Designing a minibinder against a Vipunavirus PD(D/E)XK endonuclease domain-containing protein

Target sequence (possibly one domain of the protein): MDSTFQGYIGEMKAKAYFAALGYYVFSDDSGNSPVDFLVMKDGIVKKVQVKSTRGRNKADTGWEVQLKSVRTNKTANKVKHFDNTAQDFLFVYFPEIDKYKLLISSEITQKAAMLVKDIELR

Starting minibinder, 69 residues: MEGYEEVRVTVAQFAELLRAIGFRRFQPLPPDPDELVTVWLDDDGRLVAVRDDRGEPRPLRRLPRRLRR

Structure prediction before any mutation:
């Protein structure tokens, strides 16, 4: 299963998660939005970004979630550090174990990467 | 939010405004016709921002600097 298809699966799982909680769900098909989709409940709109990871940390105790983005162009790589104000939620999907973790973006202080330990997913 | 019109719209109207800026969506439930969403519109009537859970405008798209005053 390639990484593009697993990213799609994570997005569908995130949308199903919010739909099951009674949210309206609106998805960005344009590619112009910095977030993957919007959810709304009781007139309040929240932004959701979805990430998937297969990366283990060196100690093999958890999953490394890349928060920064690296944009490669013909002349240089550009790094954009994580902006914890750009979305309200970060939904992280772990395809190898078919699990997820919902994170409140404003509580994330790391700029490049964070660890989700295996014990947090039991 | 200076320079933008604050409006209360139905969920159906909100969905249409979202479509105009590239959000297209399936909803699992029919829109409640009485539910209102507070939004900000530009001069062309396009959706710019929504009210966050603190009651403050939160942009949904990047704004040119010359439109901020």
């Amino acid at each position: 299963m390639d990484s593009t298809f697993q990213g799609y699966i994570g997005e569908m799982k995130a949308k199903a998660y919010f739909a099951a909680l009674g949210y309206y769900v609106f998805s960005d098909d344009s590619g112009n939005s910095p977030v993957d989709f919007l959810v709304m409940k009781d007139g309040i709109v929240k932004k959701v970004q979805v990430k998937s990871t297969r990366g283990r940390n060196k100690a093999d105790t958890g999953w490394e979630v890349q928060l920064k983005s690296v944009r490669t162009n013909k002349t240089a790589n550009k790094v954009k550090h994580f902006d914890n104000t750009a979305q309200d939620f970060l939904f992280v999907y772990f395809p190898e174990i078919d699990k997820y973790k919902l994170l409140i973006s404003s509580e994330i202080t790391q700029k490049a990467a964070m660890l989700v330990k295996d014990i947090e997913l039991r | 939010m200076e320079g933008y019109e604050e409006v209360r719209v139905t969920v159906a109207q909100f969905a249409e405004l979202l479509r105009a800026i590239g959000f297209r969506r399936f909803q699992p439930l029919p829109p409640d016709p009485d539910e209102l969403v507070t939004v900000w519109l530009d001069d062309d009537g396009r959706l710019v921002a929504v009210r966050d859970d603190r009651g403050e405008p939160r942009p949904l798209r990047r704004l040119p600097r010359r439109l901020r005053r």

The site centers on a stretch of target strands bearing Tyr24, Phe26, Leu38, Met40 and Val45, bordered by loops and by the charged Asp29, Lys46 and Asp88. At the start, binder Val11, Phe14 and Leu18 in helix 1, together with Phe23 in the following loop, cover the hydrophobic part. Binder Arg24 makes a backbone hydrogen bond with target Ser27, while binder Asp53 and Arg58 form salt bridges with target Lys46 and Asp88, respectively. All structures and binding effects described here are inferred by computation, not observed in experiments.

Round 1. L18F ranks far lower than the starting design. Binder Leu18 in helix 1 rests against target Phe26 and Leu38, whereas the phenylalanine variant has no reliable pose. A rigid aromatic ring probably needs more room than this spot offers.

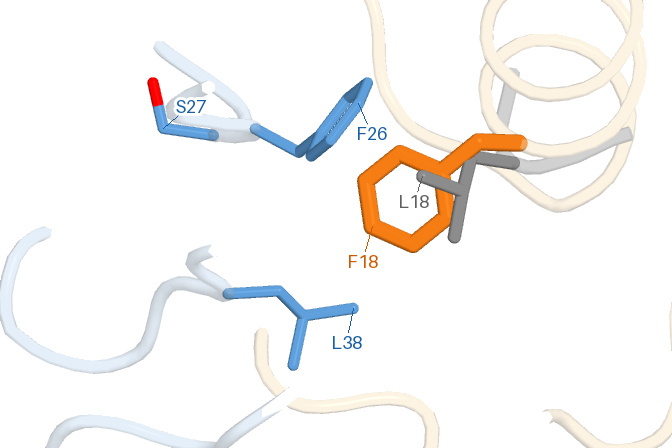
L18F near target Phe26, Ser27 and Leu38, with the old side chain in gray, the new one in orange and target residues in blue. The close-ups each come from a single predicted structure, whose polar contacts are dashed; the discussion ignores those that don't recur across predictions.

Round 2. With A15T, predicted binding is essentially unchanged, and the starting design stays. Alanine and threonine at this helix 1 position both just graze target Phe26, so the added methyl and hydroxyl appear to find little to do.

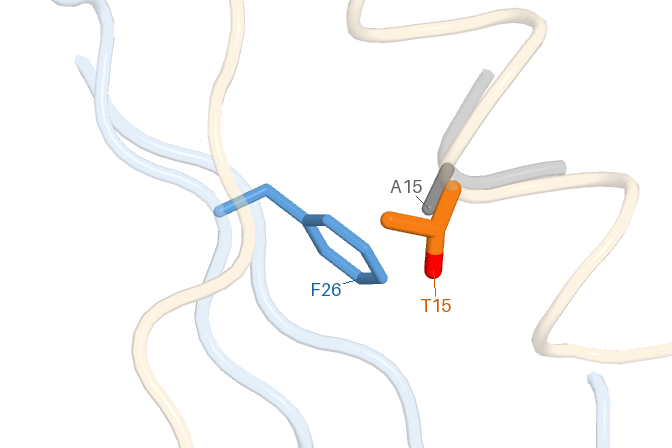
A15T beside target Phe26.

Round 3. F23R/D53N is expected to hurt badly. Binder Phe23 lies against target Phe26, Ser27, Asp28, Ser33 and Leu38, and binder Asp53, in another loop, pairs with target Lys46. The variant cannot be placed with confidence. Putting a charge on a largely hydrophobic patch is a plausible cause, but the simultaneous loss of the acid prevents assigning blame.

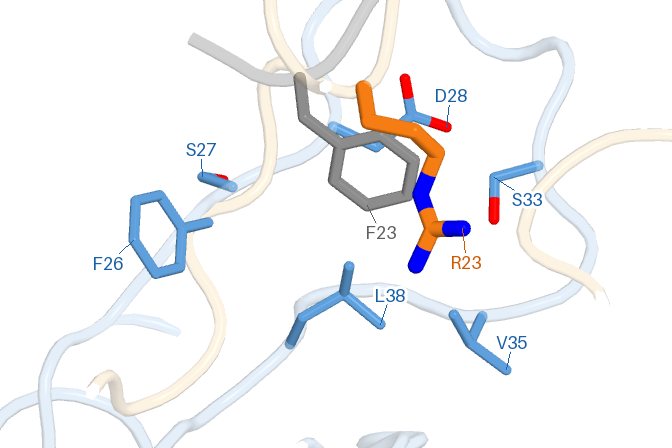
F23R, with the variant laid onto the earlier pose, among target Phe26, Ser27, Asp28, Ser33 and Leu38.

Round 4. R25N/D53L ranks about level with the starting design and is not kept. In binder strand 2, Arg25 leans on target Phe26, while Asn25 finds no lasting partner. Binder Leu53 gives up the salt bridge and only brushes target Ile44, Lys46 and Asp88. Neither original contact seems indispensable in this setting.

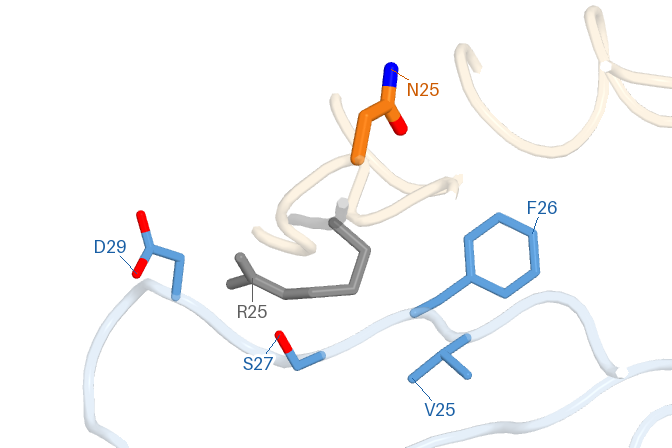
R25N near target Val25, Phe26, Ser27 and Asp29.

Round 5. Predicted binding is reduced by R25H/D52I. Beforehand, binder Arg25 touches target Phe26, and binder Asp52 in strand 4 scarcely reaches target Ile44. Afterward the pose is uncertain. Since Arg25 was replaced without penalty in round 4, either histidine in particular or the change at 52 may be responsible.

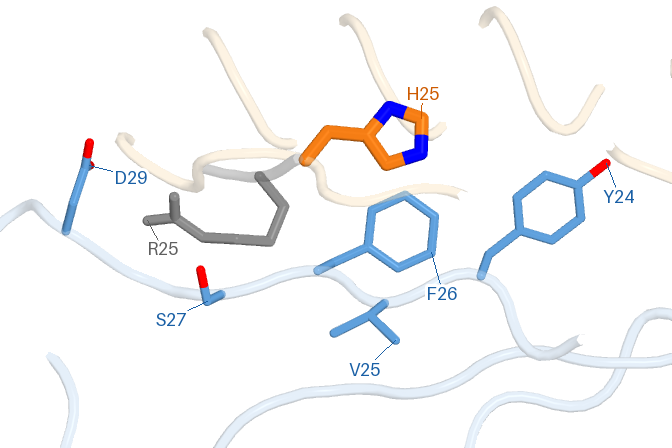
R25H near target Tyr24, Phe26, Ser27 and Asp29.

Round 6. I21V/F23W leaves predicted binding about the same, so the starting design remains. Shortening binder Ile21 in helix 1 removes a faint contact with target Ser30. Binder Trp23 keeps the partners of Phe23 and adds target Phe37, while binder Leu60 leaves target Leu38. Position 23 apparently accepts a larger aromatic ring, with no net gain in this pair.

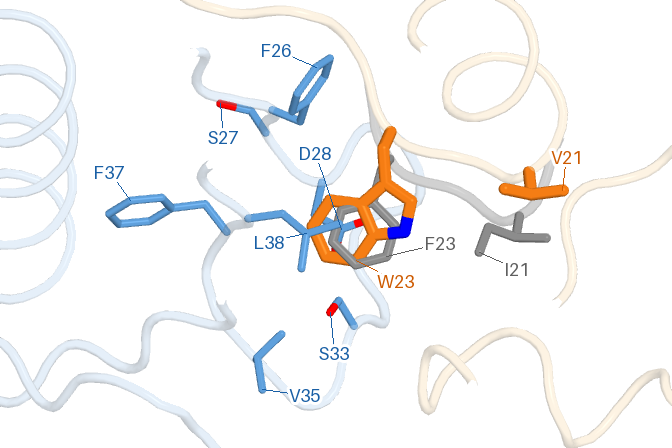
F23W and I21V, with target Phe26, Ser27, Asp28, Ser33, Phe37 and Leu38.

Round 7. L18A ranks higher and becomes the best design so far. Binder Ala18 loses the leucine's contacts with target Phe26 and Leu38 and makes no stable ones of its own, while binder Val37 gains contact with target Gly43. Together with round 1, this suggests that bulk at 18 hinders the seating of helix 1. A side chain can touch the target and still be a liability.

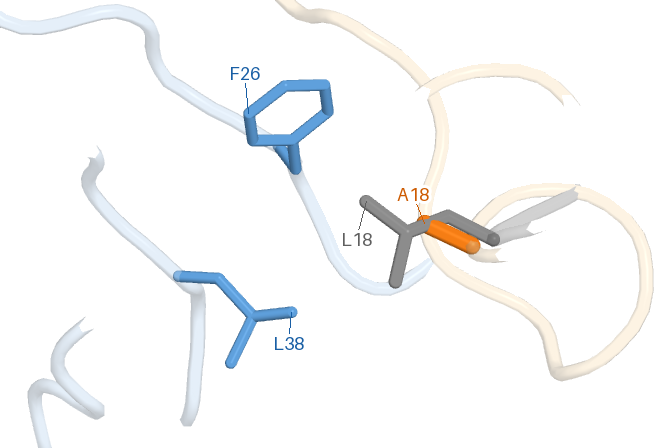
L18A facing target Phe26 and Leu38.

Round 8. R25E/D52Q is expected to hurt relative to the L18A design. Binder Arg25 had been on target Phe26 and binder Asp52 at the fringe of target Ile44, and the variant yields no dependable pose. An acid at 25 could be repelled by target Asp29. However, this round and round 5 both remove Asp52, which may matter to the binder's own structure.

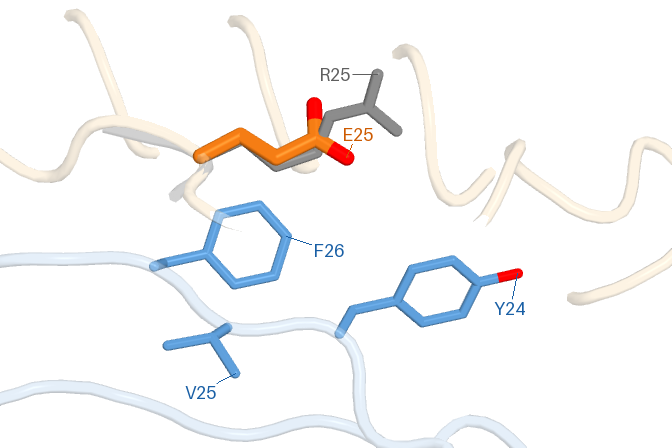
R25E near target Tyr24, Val25 and Phe26.

Round 9. Predicted binding is improved by P31I/E35I, and both loop substitutions are carried forward. Binder Ile31 skims target Tyr24, as the proline did. Binder Glu35 had hydrogen-bonded to the backbone of target Asp42 and Gly43, whereas Ile35 only lightly touches those residues and Tyr24. Elsewhere, binder Arg25 trades its contact with target Phe26 for a backbone hydrogen bond with target Ser27, and binder Phe26 now meets target Phe26. Removing an acid beside target Asp42 may help, as may a better-settled strand 2, but neither substitution is tested alone.

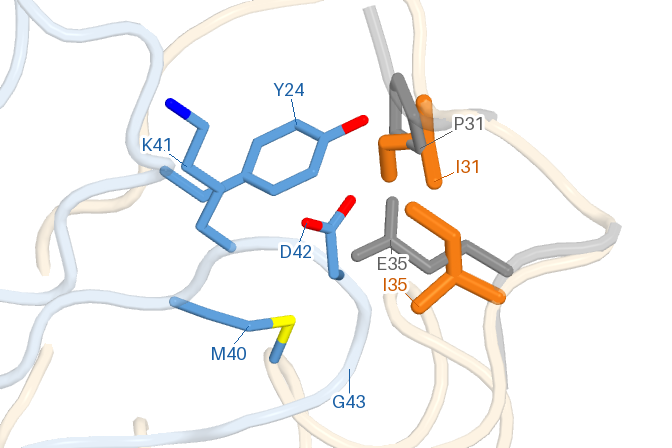
E35I and P31I near target Tyr24, Met40, Asp42 and Gly43.

Round 10. P30L/R51A ranks far below the best design so far. Binder Leu30 makes a backbone hydrogen bond to target Tyr24, which the loop proline hardly touched. In binder strand 4, Ala51 grazes target Val45, where Arg51 had no consistent contact. Meanwhile, binder Phe14 and Val37 both come off target Met40, and this lost hydrophobic cover may outweigh the new bond.

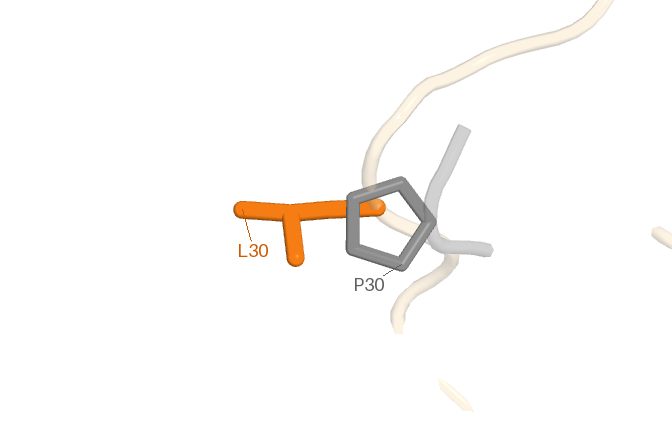
P30L, with no target residue close enough to be drawn.

Round 11. A large reduction in predicted binding follows P30L/D53N. Binder Pro30 had been at the edge of target Tyr24 and binder Asp53 paired with target Lys46, but no trustworthy pose remains. Each substitution has already appeared in a poor pair. The proline may hold its loop in shape, and loss of the salt bridge alone is a doubtful explanation given round 4.

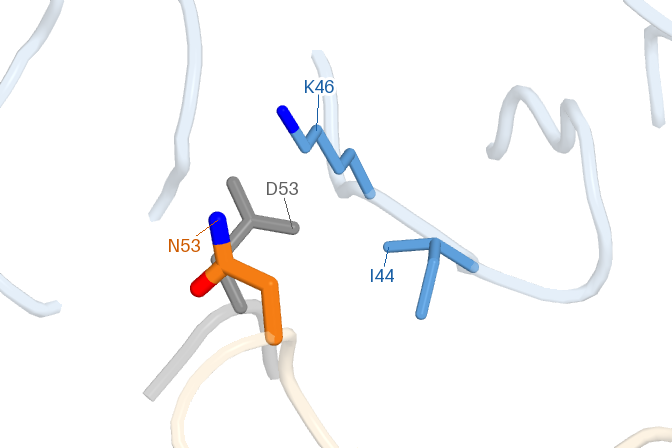
D53N beside target Ile44 and Lys46.

Round 12. V11L ranks lower. Leucine at this helix 1 position contacts target Tyr24 and Met40 just as valine does, and binder Ile35 now reaches Met40 too. But binder Phe14 and Val37 lose target Met40, and binder Phe23 loses target Ser27. The longer side chain seems to prop its neighbors away from the surface.

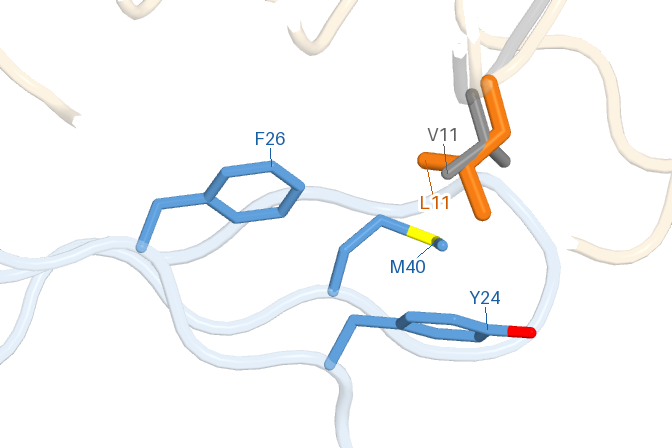
V11L against target Tyr24, Phe26 and Met40.

Round 13. G22T/R58K is expected to hurt severely. Binder Gly22, in the loop after helix 1, lies close to target Ser27, Asp28 and Asp29. Binder Arg58 in strand 5 hydrogen-bonds to the backbone of target Thr85, lies against Gln87 and forms a salt bridge with Asp88. The variant has no credible pose. Threonine may not suit a turn built around glycine, and lysine keeps the charge without arginine's spread of hydrogen-bond donors, so either could be at fault.

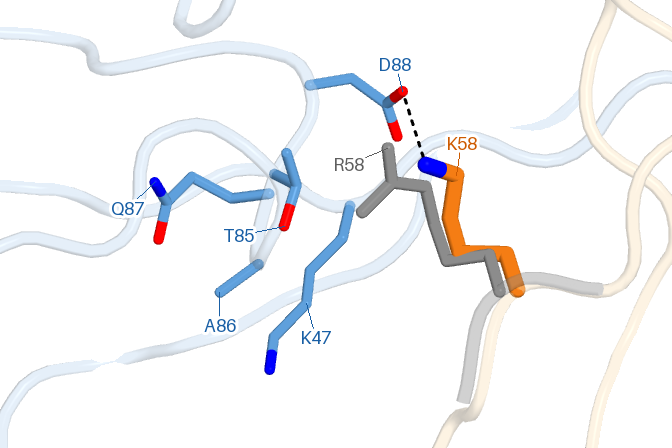
R58K near target Lys47, Thr85, Gln87 and Asp88.

Round 14. R25V/D53E is expected to help, and it becomes the best design so far. Binder Arg25 had a backbone hydrogen bond with target Ser27 and a salt bridge with target Asp29, whereas Val25 sits on target Phe26. Binder Glu53 retains the salt bridge with target Lys46 and reaches Ile44, although it also approaches the like-charged Asp88. The binder shifts, bringing its Ala15 onto target Tyr24, its Ala18 onto target Phe26 and its Phe23 onto target Ser33. Binder Phe14 leaves target Val45, binder Phe23 leaves target Leu38, and the two Phe26 residues separate. Valine suits a strand and a hydrophobic neighbor, and glutamate has extra reach, but the credit belongs to the pair.

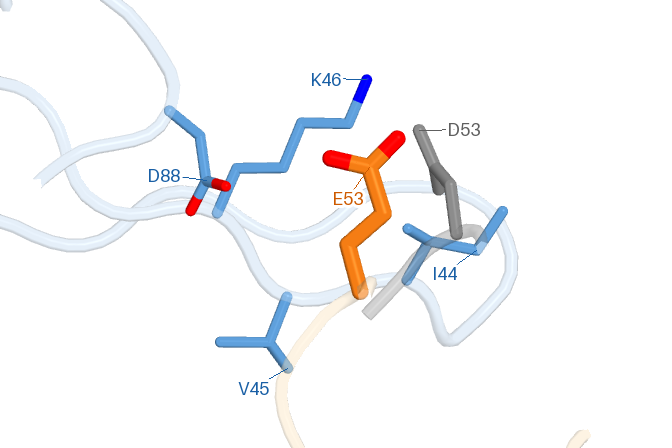
D53E near target Ile44, Val45, Lys46 and Asp88.

Round 15. V11L/F23V ranks far lower than this new best. Binder Val11 had contacted target Tyr24 and Met40, and binder Phe23 had spanned target Phe26, Ser27, Asp28 and Ser33. With the substitutions, the pose is unresolved. Valine probably cannot cover the area of an aromatic ring, though V11L was already unfavorable alone.

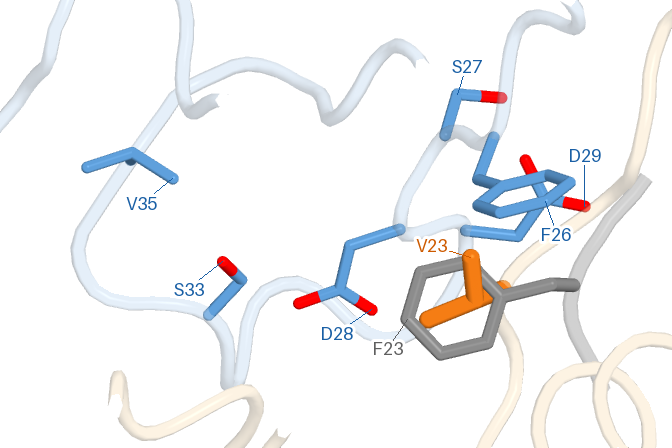
F23V near target Phe26, Ser27, Asp28 and Ser33.

Round 16. Predicted binding is sharply reduced with V11L/F26A. In strand 2, binder Phe26 had nestled against target Ala19 and Val25 and made a backbone hydrogen bond with Val25, which Ala26 merely brushes. Binder Leu11 keeps target Met40 but not Tyr24. Binder Phe14 moves from target Met40 to Val45, and binder Ala15 loses target Tyr24. The ring may steady the strand pairing, but V11L obscures its contribution.

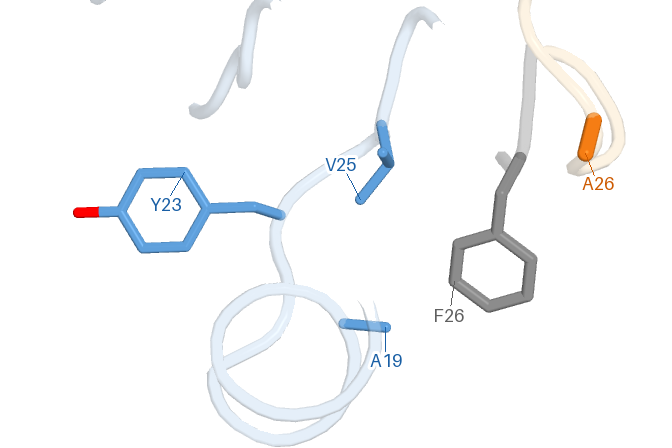
F26A near target Ala19, Tyr23 and Val25.

Round 17. V11L alone, now on the round 14 design, ranks far lower. Binder Leu11 still touches target Tyr24 and Met40, but the pose moves. Binder Phe14 exchanges target Met40 for Val45, binder Ala15 leaves target Tyr24, and binder Phe26 leaves target Ala19. A backbone hydrogen bond from binder Gly22 to target Asp29 and a contact between binder Phe23 and target Leu38 return without making up the difference. One extra methylene apparently disturbs the fit, and could by itself account for the drops in rounds 15 and 16.

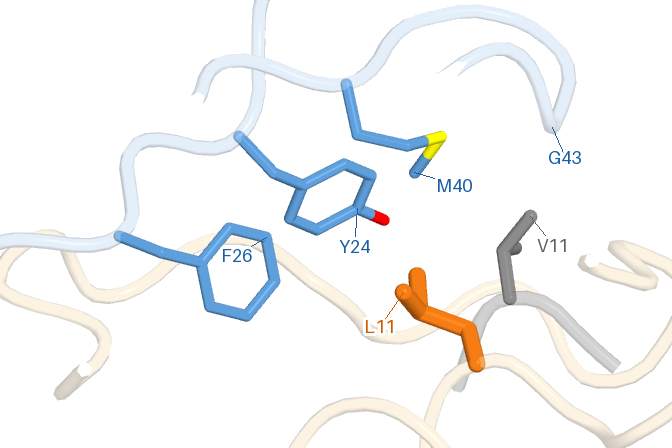
V11L near target Tyr24, Phe26, Met40 and Gly43.

Round 18. L36I/R51A is expected to hurt considerably. In binder strand 3, Leu36 and Ile36 are both marginal neighbors of target Gly43. Binder Arg51 grazes target Val45, and Ala51 grazes Ile44 as well. The pose nevertheless shifts, with binder Phe14 losing target Met40, Ala15 losing target Tyr24 and Ala18 losing target Phe26. The substituted residues' own contacts do not explain this, so an effect on the binder's fold is possible.

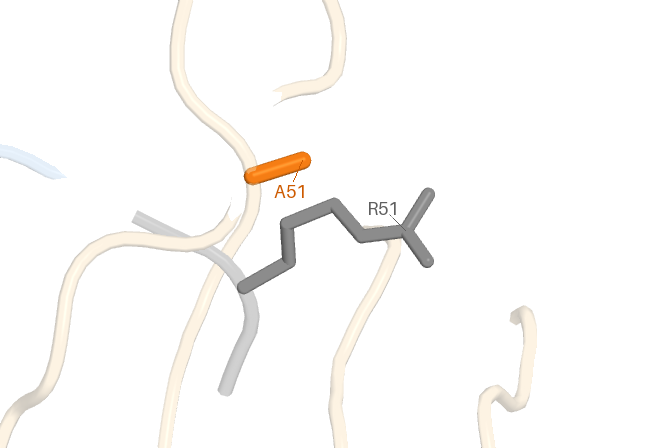
R51A, with no target residue near enough to be drawn.

Round 19. With L36I/R58N, predicted binding is greatly reduced. Binder Ile36 remains peripheral to target Gly43. Binder Arg58 had contacted target Val35 and Lys47 and formed a salt bridge with Asp88. Asn58 stays on Lys47 and removes the like-charge pairing there, but offers Asp88 only a hydrogen bond. In the shifted pose, binder Phe14 again loses target Met40, Ala15 loses target Tyr24, and Pro28 loses target Gly22. The missing salt bridge may contribute, although round 18 shows a similar shift with L36I and an intact Arg58.

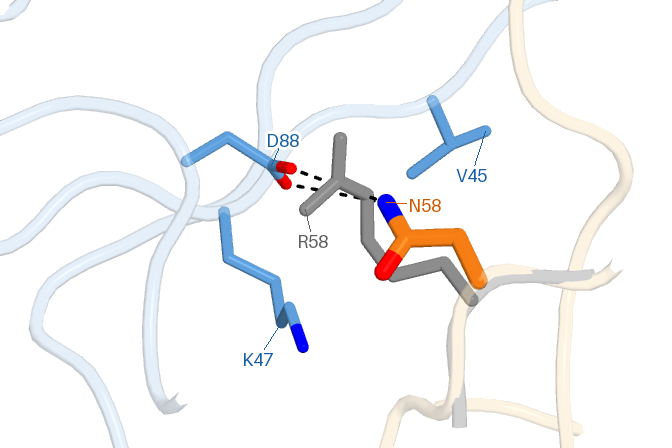
R58N, with the old binder laid onto the new pose, near target Val45, Lys47 and Asp88.

The best design overall comes from round 14 and carries L18A/R25V/P31I/E35I/D53E. It ranks far higher than the start, and its interface is predicted with confidence.

Final sequence: MEGYEEVRVTVAQFAELARAIGFRVFQPLPIDPDILVTVWLDDDGRLVAVRDERGEPRPLRRLPRRLRR

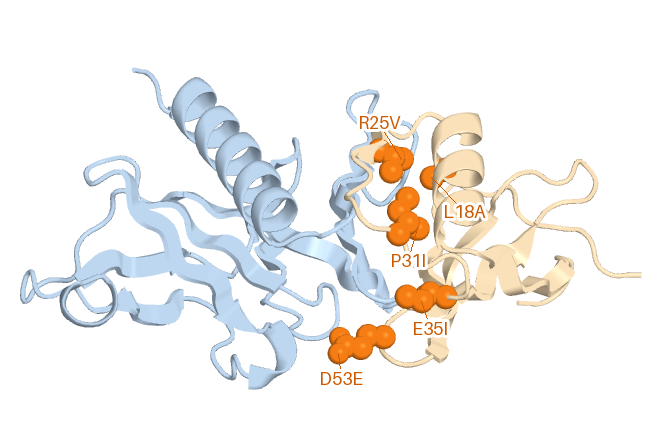
The final complex, with the target in pale blue, the binder in pale orange and the side chains that differ from the start as orange spheres.

Against this target, the predictions favor a close fit of helix 1 over target Tyr24, Phe26 and Met40. The clearest evidence, from single substitutions, is for valine over leucine at binder position 11 and for alanine over leucine or phenylalanine at 18. Binder Phe14 should stay on target Met40, a contact repeatedly lost in lower-ranking designs.

Alongside the helix, the predictions favor an aromatic residue at binder position 23 and backbone pairing of binder Arg24 and Phe26 with target Ser27 and Val25, respectively. In the final model, binder Val25 covers target Phe26, and binder Arg24 supplies the salt bridge to target Asp29. At the other edge, the favored arrangement is binder Glu53 facing target Lys46, with binder Arg54 and Arg58 facing target Asp88. Isoleucines at binder positions 31 and 35 are supported as a pair, as are Val25 and Glu53.

The main thing to avoid is added bulk at binder positions 11 and 18. Replacing binder Gly22, Phe26, Pro30, Leu36, Arg51, Asp52 or Arg58, or putting a nonaromatic residue at 23, also accompanies weaker predicted binding, though only in combinations that leave each residue's share uncertain.